# Reading a nanobody interface through its mutations

The starting design is a nanobody set against the helices and strands of a stress-response A/B barrel domain-containing protein from Aspergillus. All structures and binding outcomes here come from computer prediction, with nothing measured in the laboratory.

Target: MTVVRIETWDFKADVPTASIKEMCDRYLALKKELPFILSFTGGLSWEMFEDSRQRVVFVIEFENQDDLNRYIDDPTHVALEMNMGSDAVTEGVRNNQYTNGFWG

Starting nanobody: QVQLVESGGGLVQAGGSLRLSCAASGRTSSIRFVGWFRQAQGKEREFVATIYLKGGLTYYTNSVKGRFTISRDDATNTVYLQMNSLKPEDTAIYYCAAKVNRYGGGPFETDGYDYWGQGTQVTVSS

A model of the two together, with the target as the first chain:
């Protein structure tokens, strides 16, 4: 059964959408660098916020938990994560993981 | 299980320096990040700085960039926060925290960290 990681990123209102797109394009490019990643998609959430934050959601699929952990610990991923975090709102990053077919 | 003990806090005049230490014990090889957070009286705990132990990358909140430096000594399992050019608004209880988990919040988030020290008071007088 495959494993899915969902990352939710809330960026500060004053971050231009073009800058968010550029950071997200670099993040999505990890799929090419880390070929064990089965799928890496993402987009701007349709949610609207009073403080005008912009929410991006990534959905990343792996063959197993070991590959998920390889992605999480990858130095290029960590550097991108830390760079994007500088533009995130306080407590604005959420991660969730699940096994496909758990309900099965 | 990871235990963290902070030390090095105290009273210092504005413009002064302090070095905080965070000594880690237990299953220290599992630690991915060590972060420093602070809590001023009546305020919520806020992120200060973090270091990724498996690559040495560091990050700082904007208000401390250029003044604070996070570093580590792998031989003693100790992480340091060198605080220079201290200001009265830096007054807070400083906590070190260890992030072992891969699956929770990010390294800038309080809920991303699994183990916390008891804190050390830093007071900066004007």
């Amino acid at each position: 059964m495959t494993v899915v990681r969902i990352e939710t990123w809330d960026f500060k209102a004053d971050v231009p959408t073009a800058s968010i797109k550029e950071m997200c394009d670099r993040y999505l490019a990890l799929k090419k660098e880390l070929p064990f990643i089965l799928s890496f998609t993402g987009g701007l959430s349709w949610e609207m916020f009073e403080d005008s934050r912009q929410r991006v959601v990534f959905v990343i699929e792996f063959e197993n938990q070991d590959d998920l952990n390889r992605y999480i610990d990858d130095p290029t991923h960590v550097a991108l994560e830390m760079n994007m975090g500088s533009d995130a709102v306080t407590e604005g990053v959420r991660n969730n993981q699940y096994t496909n077919g758990f309900w099965g | 299980q990871v235990q963290l003990v902070e030390s090095g806090g105290g009273l210092v005049q504005a413009g002064g320096s302090l070095r905080l230490s965070c000594a880690a014990s237990g299953r220290t090889s599992s630690i991915r990040f060590v972060g420093w957070f602070r809590q001023a009286q009546g305020k919520e705990r806020e992120f200060v700085a973090t270091i990724y132990l498996k690559g040495g990358l560091t990050y700082y909140t904007n208000s401390v960039k250029g003044r604070f430096t996070i570093s580590r000594d792998d031989a003693t399992n100790t992480v340091y926060l060198q605080m220079n050019s201290l200001k009265p608004e830096d007054t807070a209880i400083y906590y070190c925290a260890a992030k072992v988990n891969r699956y929770g919040g990010g390294p800038f988030e309080t809920d991303g960290y699994d183990y916390w020290g008891q804190g050390t008071q830093v007071t900066v007088s004007s």

Residues are numbered sequentially along each chain, without an antibody scheme. From the binder's CDR1 and CDR2 loops, F33, Y52, L57 and Y59 cover a helical patch formed by the target's V78, A79 and M82. Binder residues R32 and R102 form salt bridges with target D73, while CDR3 stretches from the target's Q65 to its E91.

Each trial is compared with the parent, the best design so far. Mutations are always in the binder.

## Trial 1: E109Q

E109 hydrogen-bonds to the backbone of target E91 and V93, close to E91's negative charge. What happens with a neutral amide of similar shape?

Prediction: The mutation is predicted to strengthen binding, and this becomes the parent. Q109 hydrogen-bonds to the backbone of target T90 and V93, although binder T110 loses its bonds to E91. Glutamine probably helps by removing repulsion while still offering hydrogen bonds.

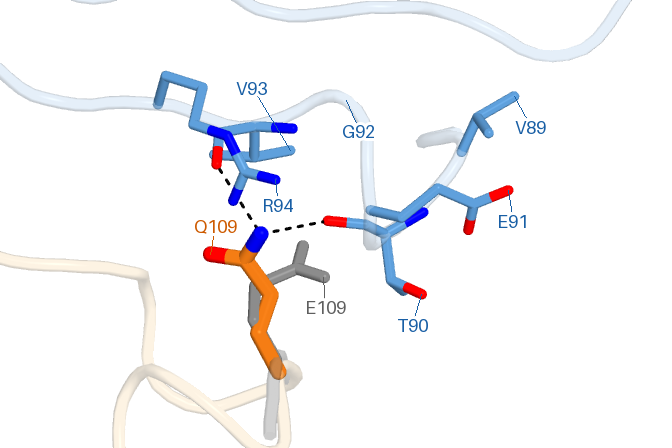
E109Q beside target T90, E91 and V93, with the old side chain gray, the new one orange and target residues blue. Here and below, any dashes link polar atoms that lie close in one sampled model; the discussion ignores those that don't recur across predictions.

## Trial 2: R32L, T58S, D111L

R32 pairs with target D73, D111 now pairs with target R94, and T58 grazes target M82. How does the design respond to two leucines and a serine?

Prediction: The result is a predicted loss, so the parent stays. None of the new residues holds a steady contact. Losing two salt bridges is a plausible cause, though their shares cannot be separated.

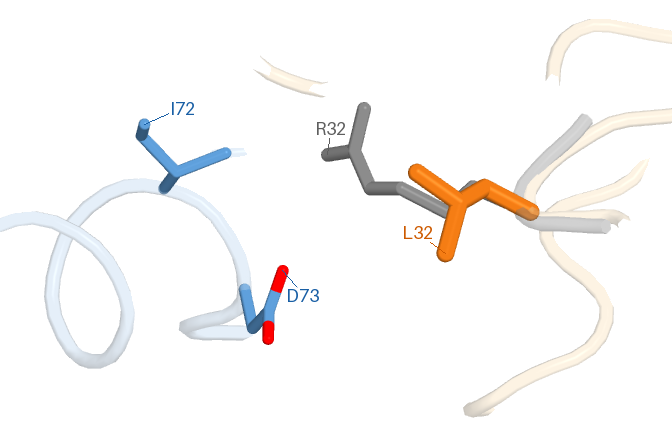
R32L near target I72 and D73.

## Trial 3: T58R, Y103Q

T58 only brushes target M82. Y103 hydrogen-bonds to target Q65 and N69 and lies against L68, I72 and Q97. What follows from arginine at the first site and glutamine at the second?

Prediction: Predicted binding is essentially unchanged, and the parent stays. R58 remains marginal, and Q103 holds only target Q97. A new backbone bond between binder G104 and target N95 may compensate, but the tyrosine's many contacts seem replaceable here.

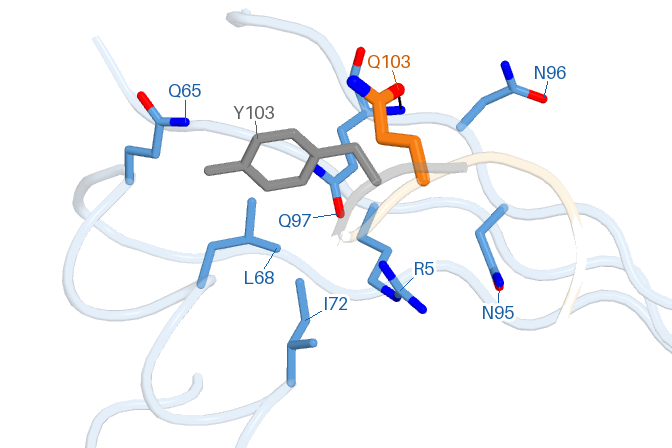
Y103Q among target Q65, L68, I72 and Q97.

## Trial 4: S29D, G55A

Neither S29 nor G55 has a steady contact with the target. Does adding a charge to one and a methyl group to the other matter?

Prediction: Together they give a predicted gain, and both are carried forward. A55 rests against target P75, while D29 still has no steady partner. The small nonpolar contact is a likely contributor, although neither mutation is tested alone.

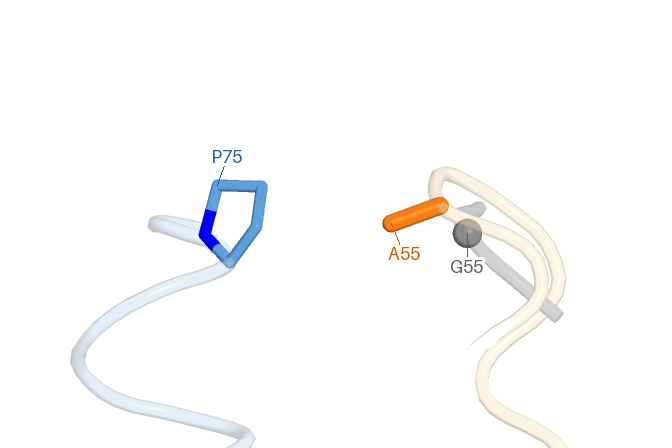
G55A beside target P75.

## Trial 5: L57T, R102S

L57 covers target P75, V78, A79 and M82. R102 lies along target N69 and I72 and pairs with D73. What do shorter, hydroxyl-bearing side chains do here?

Prediction: They are predicted to weaken binding and are dropped. T57 loses steady contact. S102 keeps target I72 and hydrogen-bonds to R5 and Q97, but the salt bridge goes. The new bonds apparently fail to repay the lost packing and charge pairing.

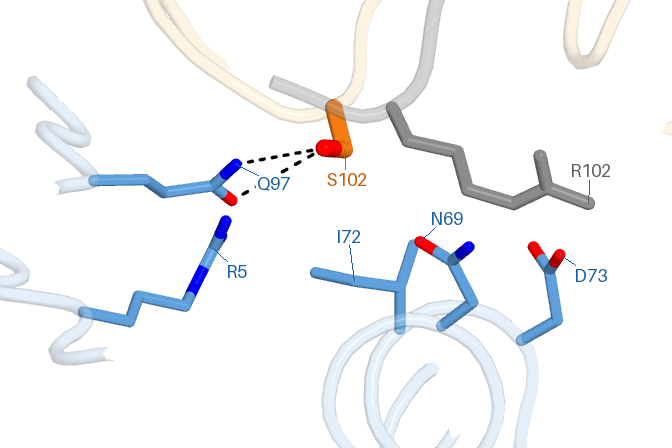
R102S with target R5, I72, D73 and Q97.

## Trial 6: F33L, T50N, A55S

F33 sits against target V78 and M82, T50 skims M82, and A55 meets P75. How do leucine, asparagine and serine compare?

Prediction: A large predicted loss leaves the parent in place. L33 and S55 have no steady contacts, and N50 remains peripheral. Uncovering the target's nonpolar helical patch probably costs more than binder F108 gains by reaching target W9, A88 and V93.

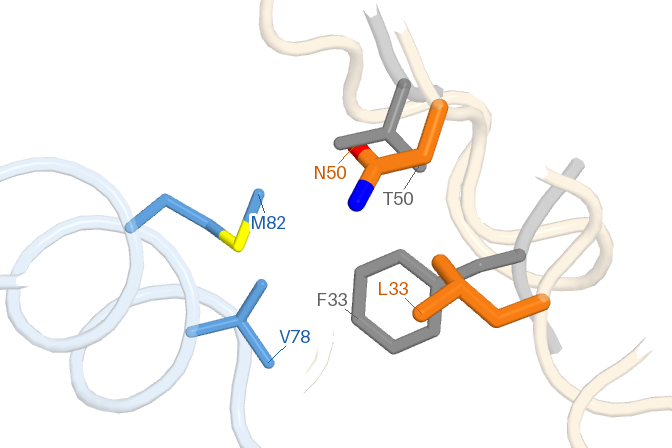
F33L and T50N near target V78 and M82.

## Trial 7: F33Y, Q109R

F33 contacts target V78 and M82, and Q109 binds the backbone of target T90 and V93. What comes of a hydroxyl on the ring and a positive charge at 109?

Prediction: Computed binding holds about level, and the parent stays. Y33 only lightly touches the helix, yet a large ring seems tolerated. R109 bonds to the backbone of target T90 and E91, but sits near positive R94, which may cancel any benefit.

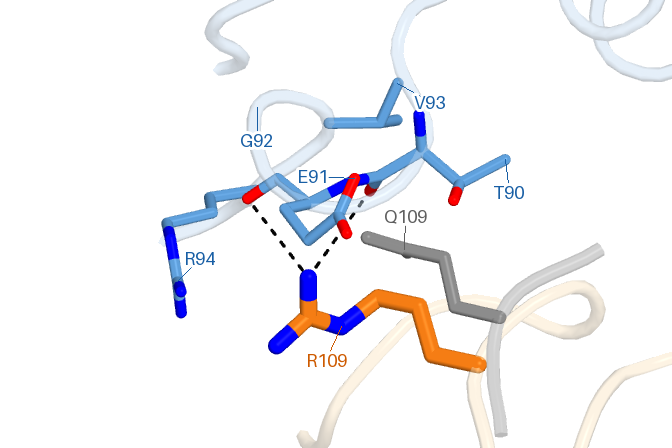
Q109R beside target T90, E91 and R94.

## Trial 8: F33N, Y103L

F33 lies on target V78 and M82, while Y103 spans target Q65, L68, N69, I72 and Q97. What is the effect of replacing both rings?

Prediction: The pair is predicted to weaken binding sharply and is discarded. No reliable pose emerges, so contacts cannot explain the result. The earlier tolerance of Y103Q points suspicion at F33N, without clearing Y103L.

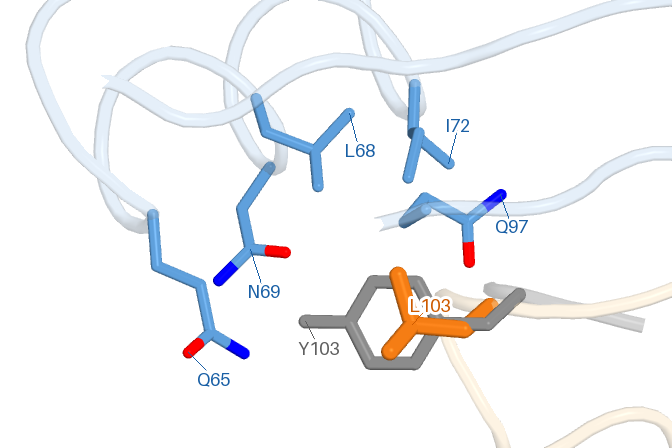
Y103L with target Q65, L68, N69, I72 and Q97.

## Trial 9: F33G, Y52I, G106S

F33 and Y52 share target V78, with F33 also on M82 and Y52 on D73. G106 grazes target E81 and N95. How do glycine, isoleucine and serine fare?

Prediction: There is a large predicted loss, and the parent stays. The binder's placement is uncertain. Removing two rings from one patch could undermine the fit, but no single mutation can be blamed.

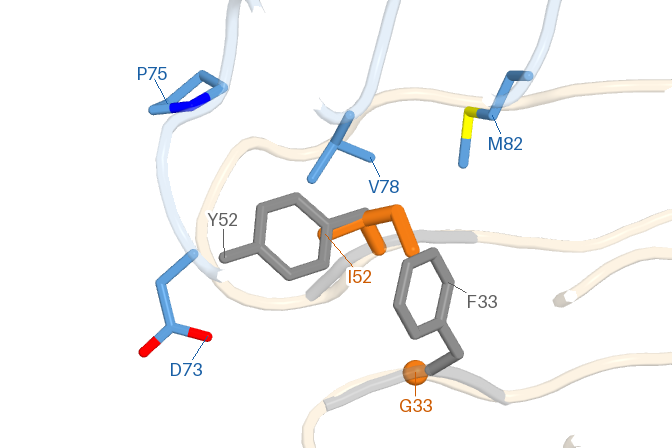
Y52I and F33G, laid onto the parent's pose, near target D73, V78 and M82.

## Trial 10: D29S, R32Y, Q109R

D29 has no steady partner, R32 pairs with target D73, and Q109 holds target T90 and V93. What happens when all three change their charge?

Prediction: Modelled binding weakens greatly, so none is kept. There is no dependable pose to inspect. Since serine at 29 and arginine at 109 both appear in workable earlier designs, losing R32's salt bridge is the leading suspect.

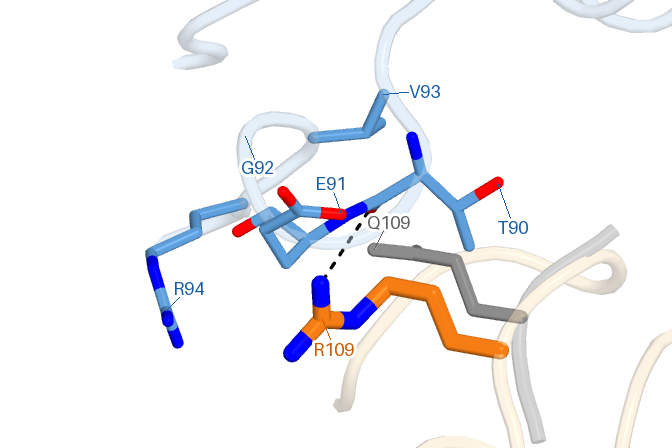
Q109R with target T90, E91, V93 and R94.

## Trial 11: Y59Q, Q109N

Y59 lies against target M82 and S86, hydrogen-bonding to the latter. Q109 bonds to the backbone of target T90 and V93. What changes with smaller side chains?

Prediction: Neither a gain nor a loss is predicted, and the parent stays. Q59 still covers M82 and S86, and N109 retains the T90 bond. Both amides appear to preserve enough of the original contacts.

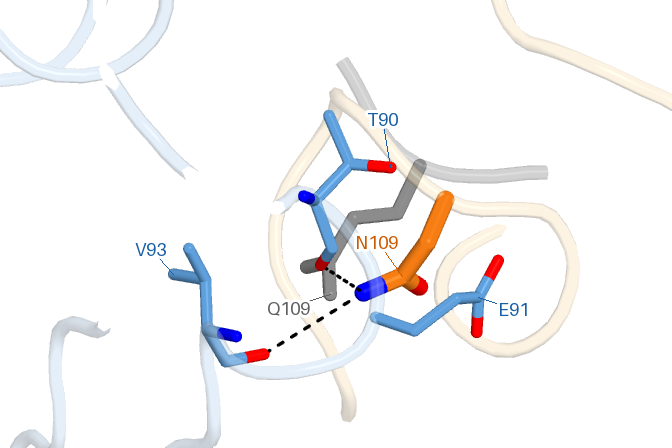
Q109N near target T90, E91 and V93.

## Trial 12: Y52F, T58I, G106P

Y52 contacts target V78 and D73, bonding to D73's backbone. T58 has no steady contact, and G106 brushes target E81 and N95. What does making all three more hydrophobic do?

Prediction: The trio is predicted to strengthen binding and forms the new parent. F52 keeps its packing without the hydrogen bond, P106 meets target V93, and I58 makes no steady contact. Binder F47 reaches target M82, and Y59 gains V78 and A79. Broader nonpolar contact and a proline-stiffened CDR3 may both contribute.

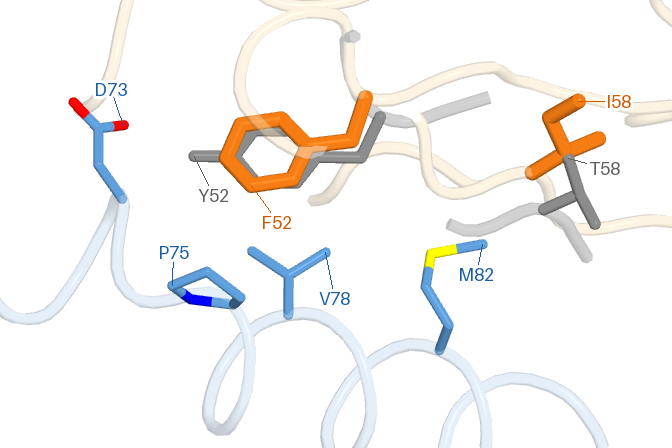
Y52F and T58I near target D73, V78 and M82.

## Trial 13: F33H, D111E

F33 now rests on target V78, and D111 sits near the like charge of target E91. How do a more polar ring and a longer acid behave?

Prediction: A predicted loss rules them out. H33 makes no steady contact, E111 remains near E91, and binder A55 slips off target P75. Histidine probably suits the nonpolar patch less than the larger phenylalanine or tyrosine, though D111E may contribute.

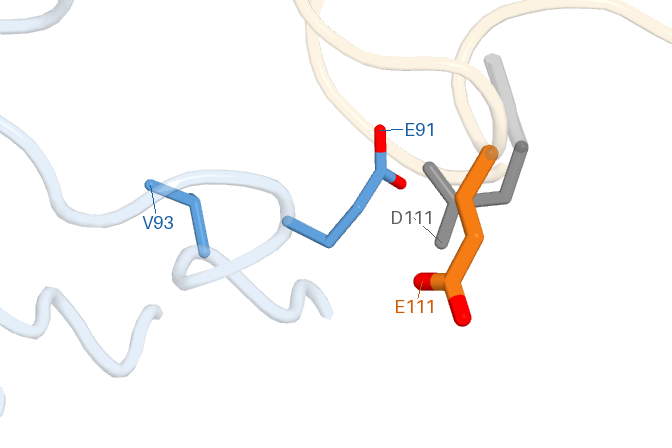
D111E near target E91 and V93.

## Trial 14: R32N, F108L

R32 pairs with target D73, while F108 nestles among target W9, M82, G85 and V93. What results from asparagine and leucine in their places?

Prediction: The predicted loss is large, and the parent stays. N32 scarcely reaches D73, although binder K54 takes up a salt bridge there. L108 contacts target M82, G85 and S86 but loses W9 and V93, suggesting that leucine cannot span the same hollow.

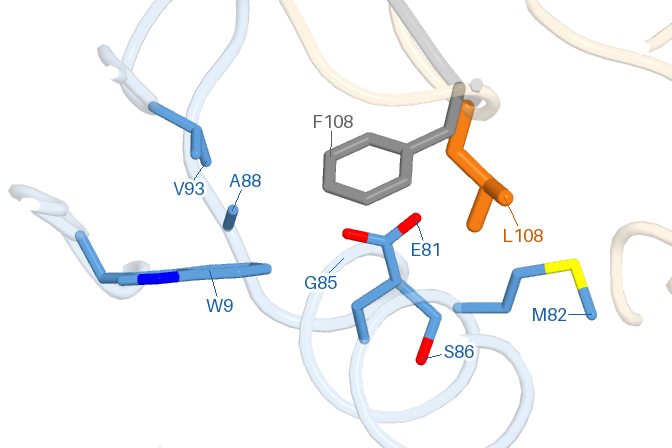
F108L among target W9, M82, G85, S86 and V93.

## Trial 15: P107F, Q109M, T110V

P107 lies on target E81 and M82. Q109 now bonds to the backbone of target G92 and V93, and T110 to E91. What do three nonpolar replacements bring?

Prediction: Expected binding stays much the same, so the parent is retained. F107 keeps proline's partners, M109 leans on target T90 and E91, and V110 loses steady contact. Either the lost hydrogen bonds matter little or new packing offsets them.

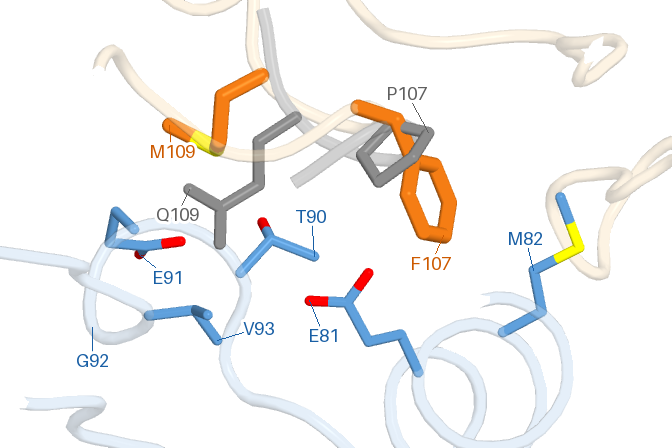
Q109M and P107F with target E81, M82, T90 and E91.

## Trial 16: P106M, F108H

P106 touches target V93, and F108 contacts target W9, M82, G85 and V93. How does the interface take methionine and histidine?

Prediction: These mutations are predicted to weaken binding and are set aside. M106 reaches target W9, E81 and V93, but H108 retains only G85. Methionine's reach apparently cannot replace the phenyl ring's packing, and losing proline may also loosen the loop.

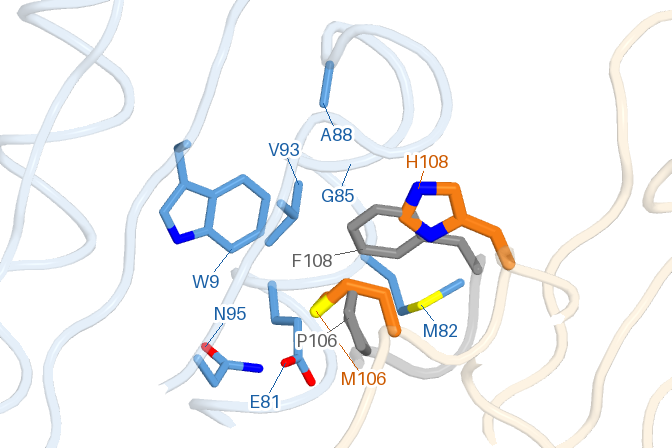
F108H and P106M near target W9, E81, G85 and V93.

## Trial 17: R102K, G105Q

R102 runs along target N69 and I72 to pair with D73, while G105 just touches target N95. What do lysine and glutamine change?

Prediction: No clear change in binding is predicted, and the parent stays. K102 keeps only I72. Q105 settles against target R94 and N95, bonding to N95's backbone, and binder D111 pairs with R94. These additions may balance the lost salt bridge.

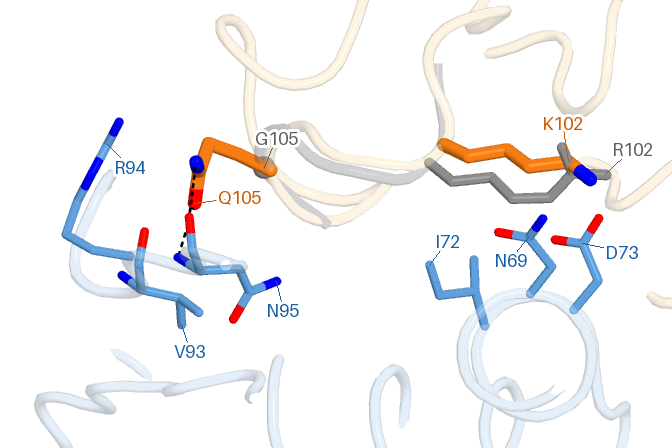
R102K and G105Q with target I72, D73, R94 and N95.

## What this target wants

The best design comes from trial 12 and carries S29D, Y52F, G55A, T58I, G106P and E109Q. It has a confidently modelled interface and is predicted to bind far more strongly than the starting nanobody.

Final nanobody: QVQLVESGGGLVQAGGSLRLSCAASGRTDSIRFVGWFRQAQGKEREFVATIFLKAGLIYYTNSVKGRFTISRDDATNTVYLQMNSLKPEDTAIYYCAAKVNRYGGPPFQTDGYDYWGQGTQVTVSS

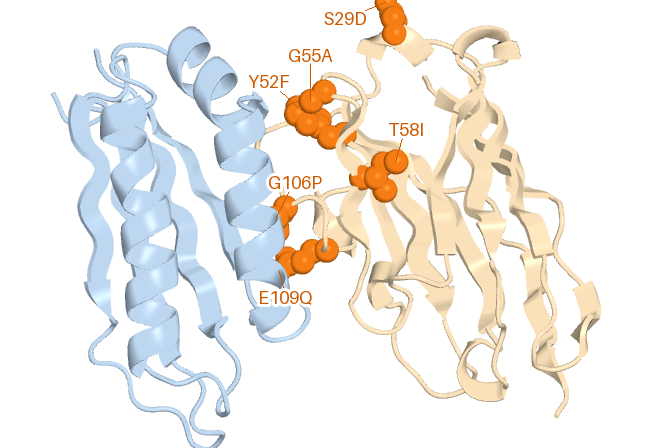
The final complex, with the target pale blue, the binder pale orange and side chains that differ from the start as orange spheres.

The predictions favor nonpolar cover for the target's P75, V78, A79 and M82, supplied by binder F33, F47, F52, A55 and Y59. Position 33 does best with phenylalanine or tyrosine. They also favor phenylalanine at binder position 108, against target W9 and V93, with P106 alongside.

Among charges, they favor binder R32 facing target D73. R102 pairs there too, although a design with lysine holds level. Binder position 109 accepts several neutral or positive side chains, while 59 and 103 tolerate glutamine in the combinations tried.

The changes to avoid, according to these predictions, are an acid at 109 beside target E91, replacement of R32, and smaller side chains at 33 or 108. Only E109Q is tested alone, so the other preferences are inferred from mutations made together.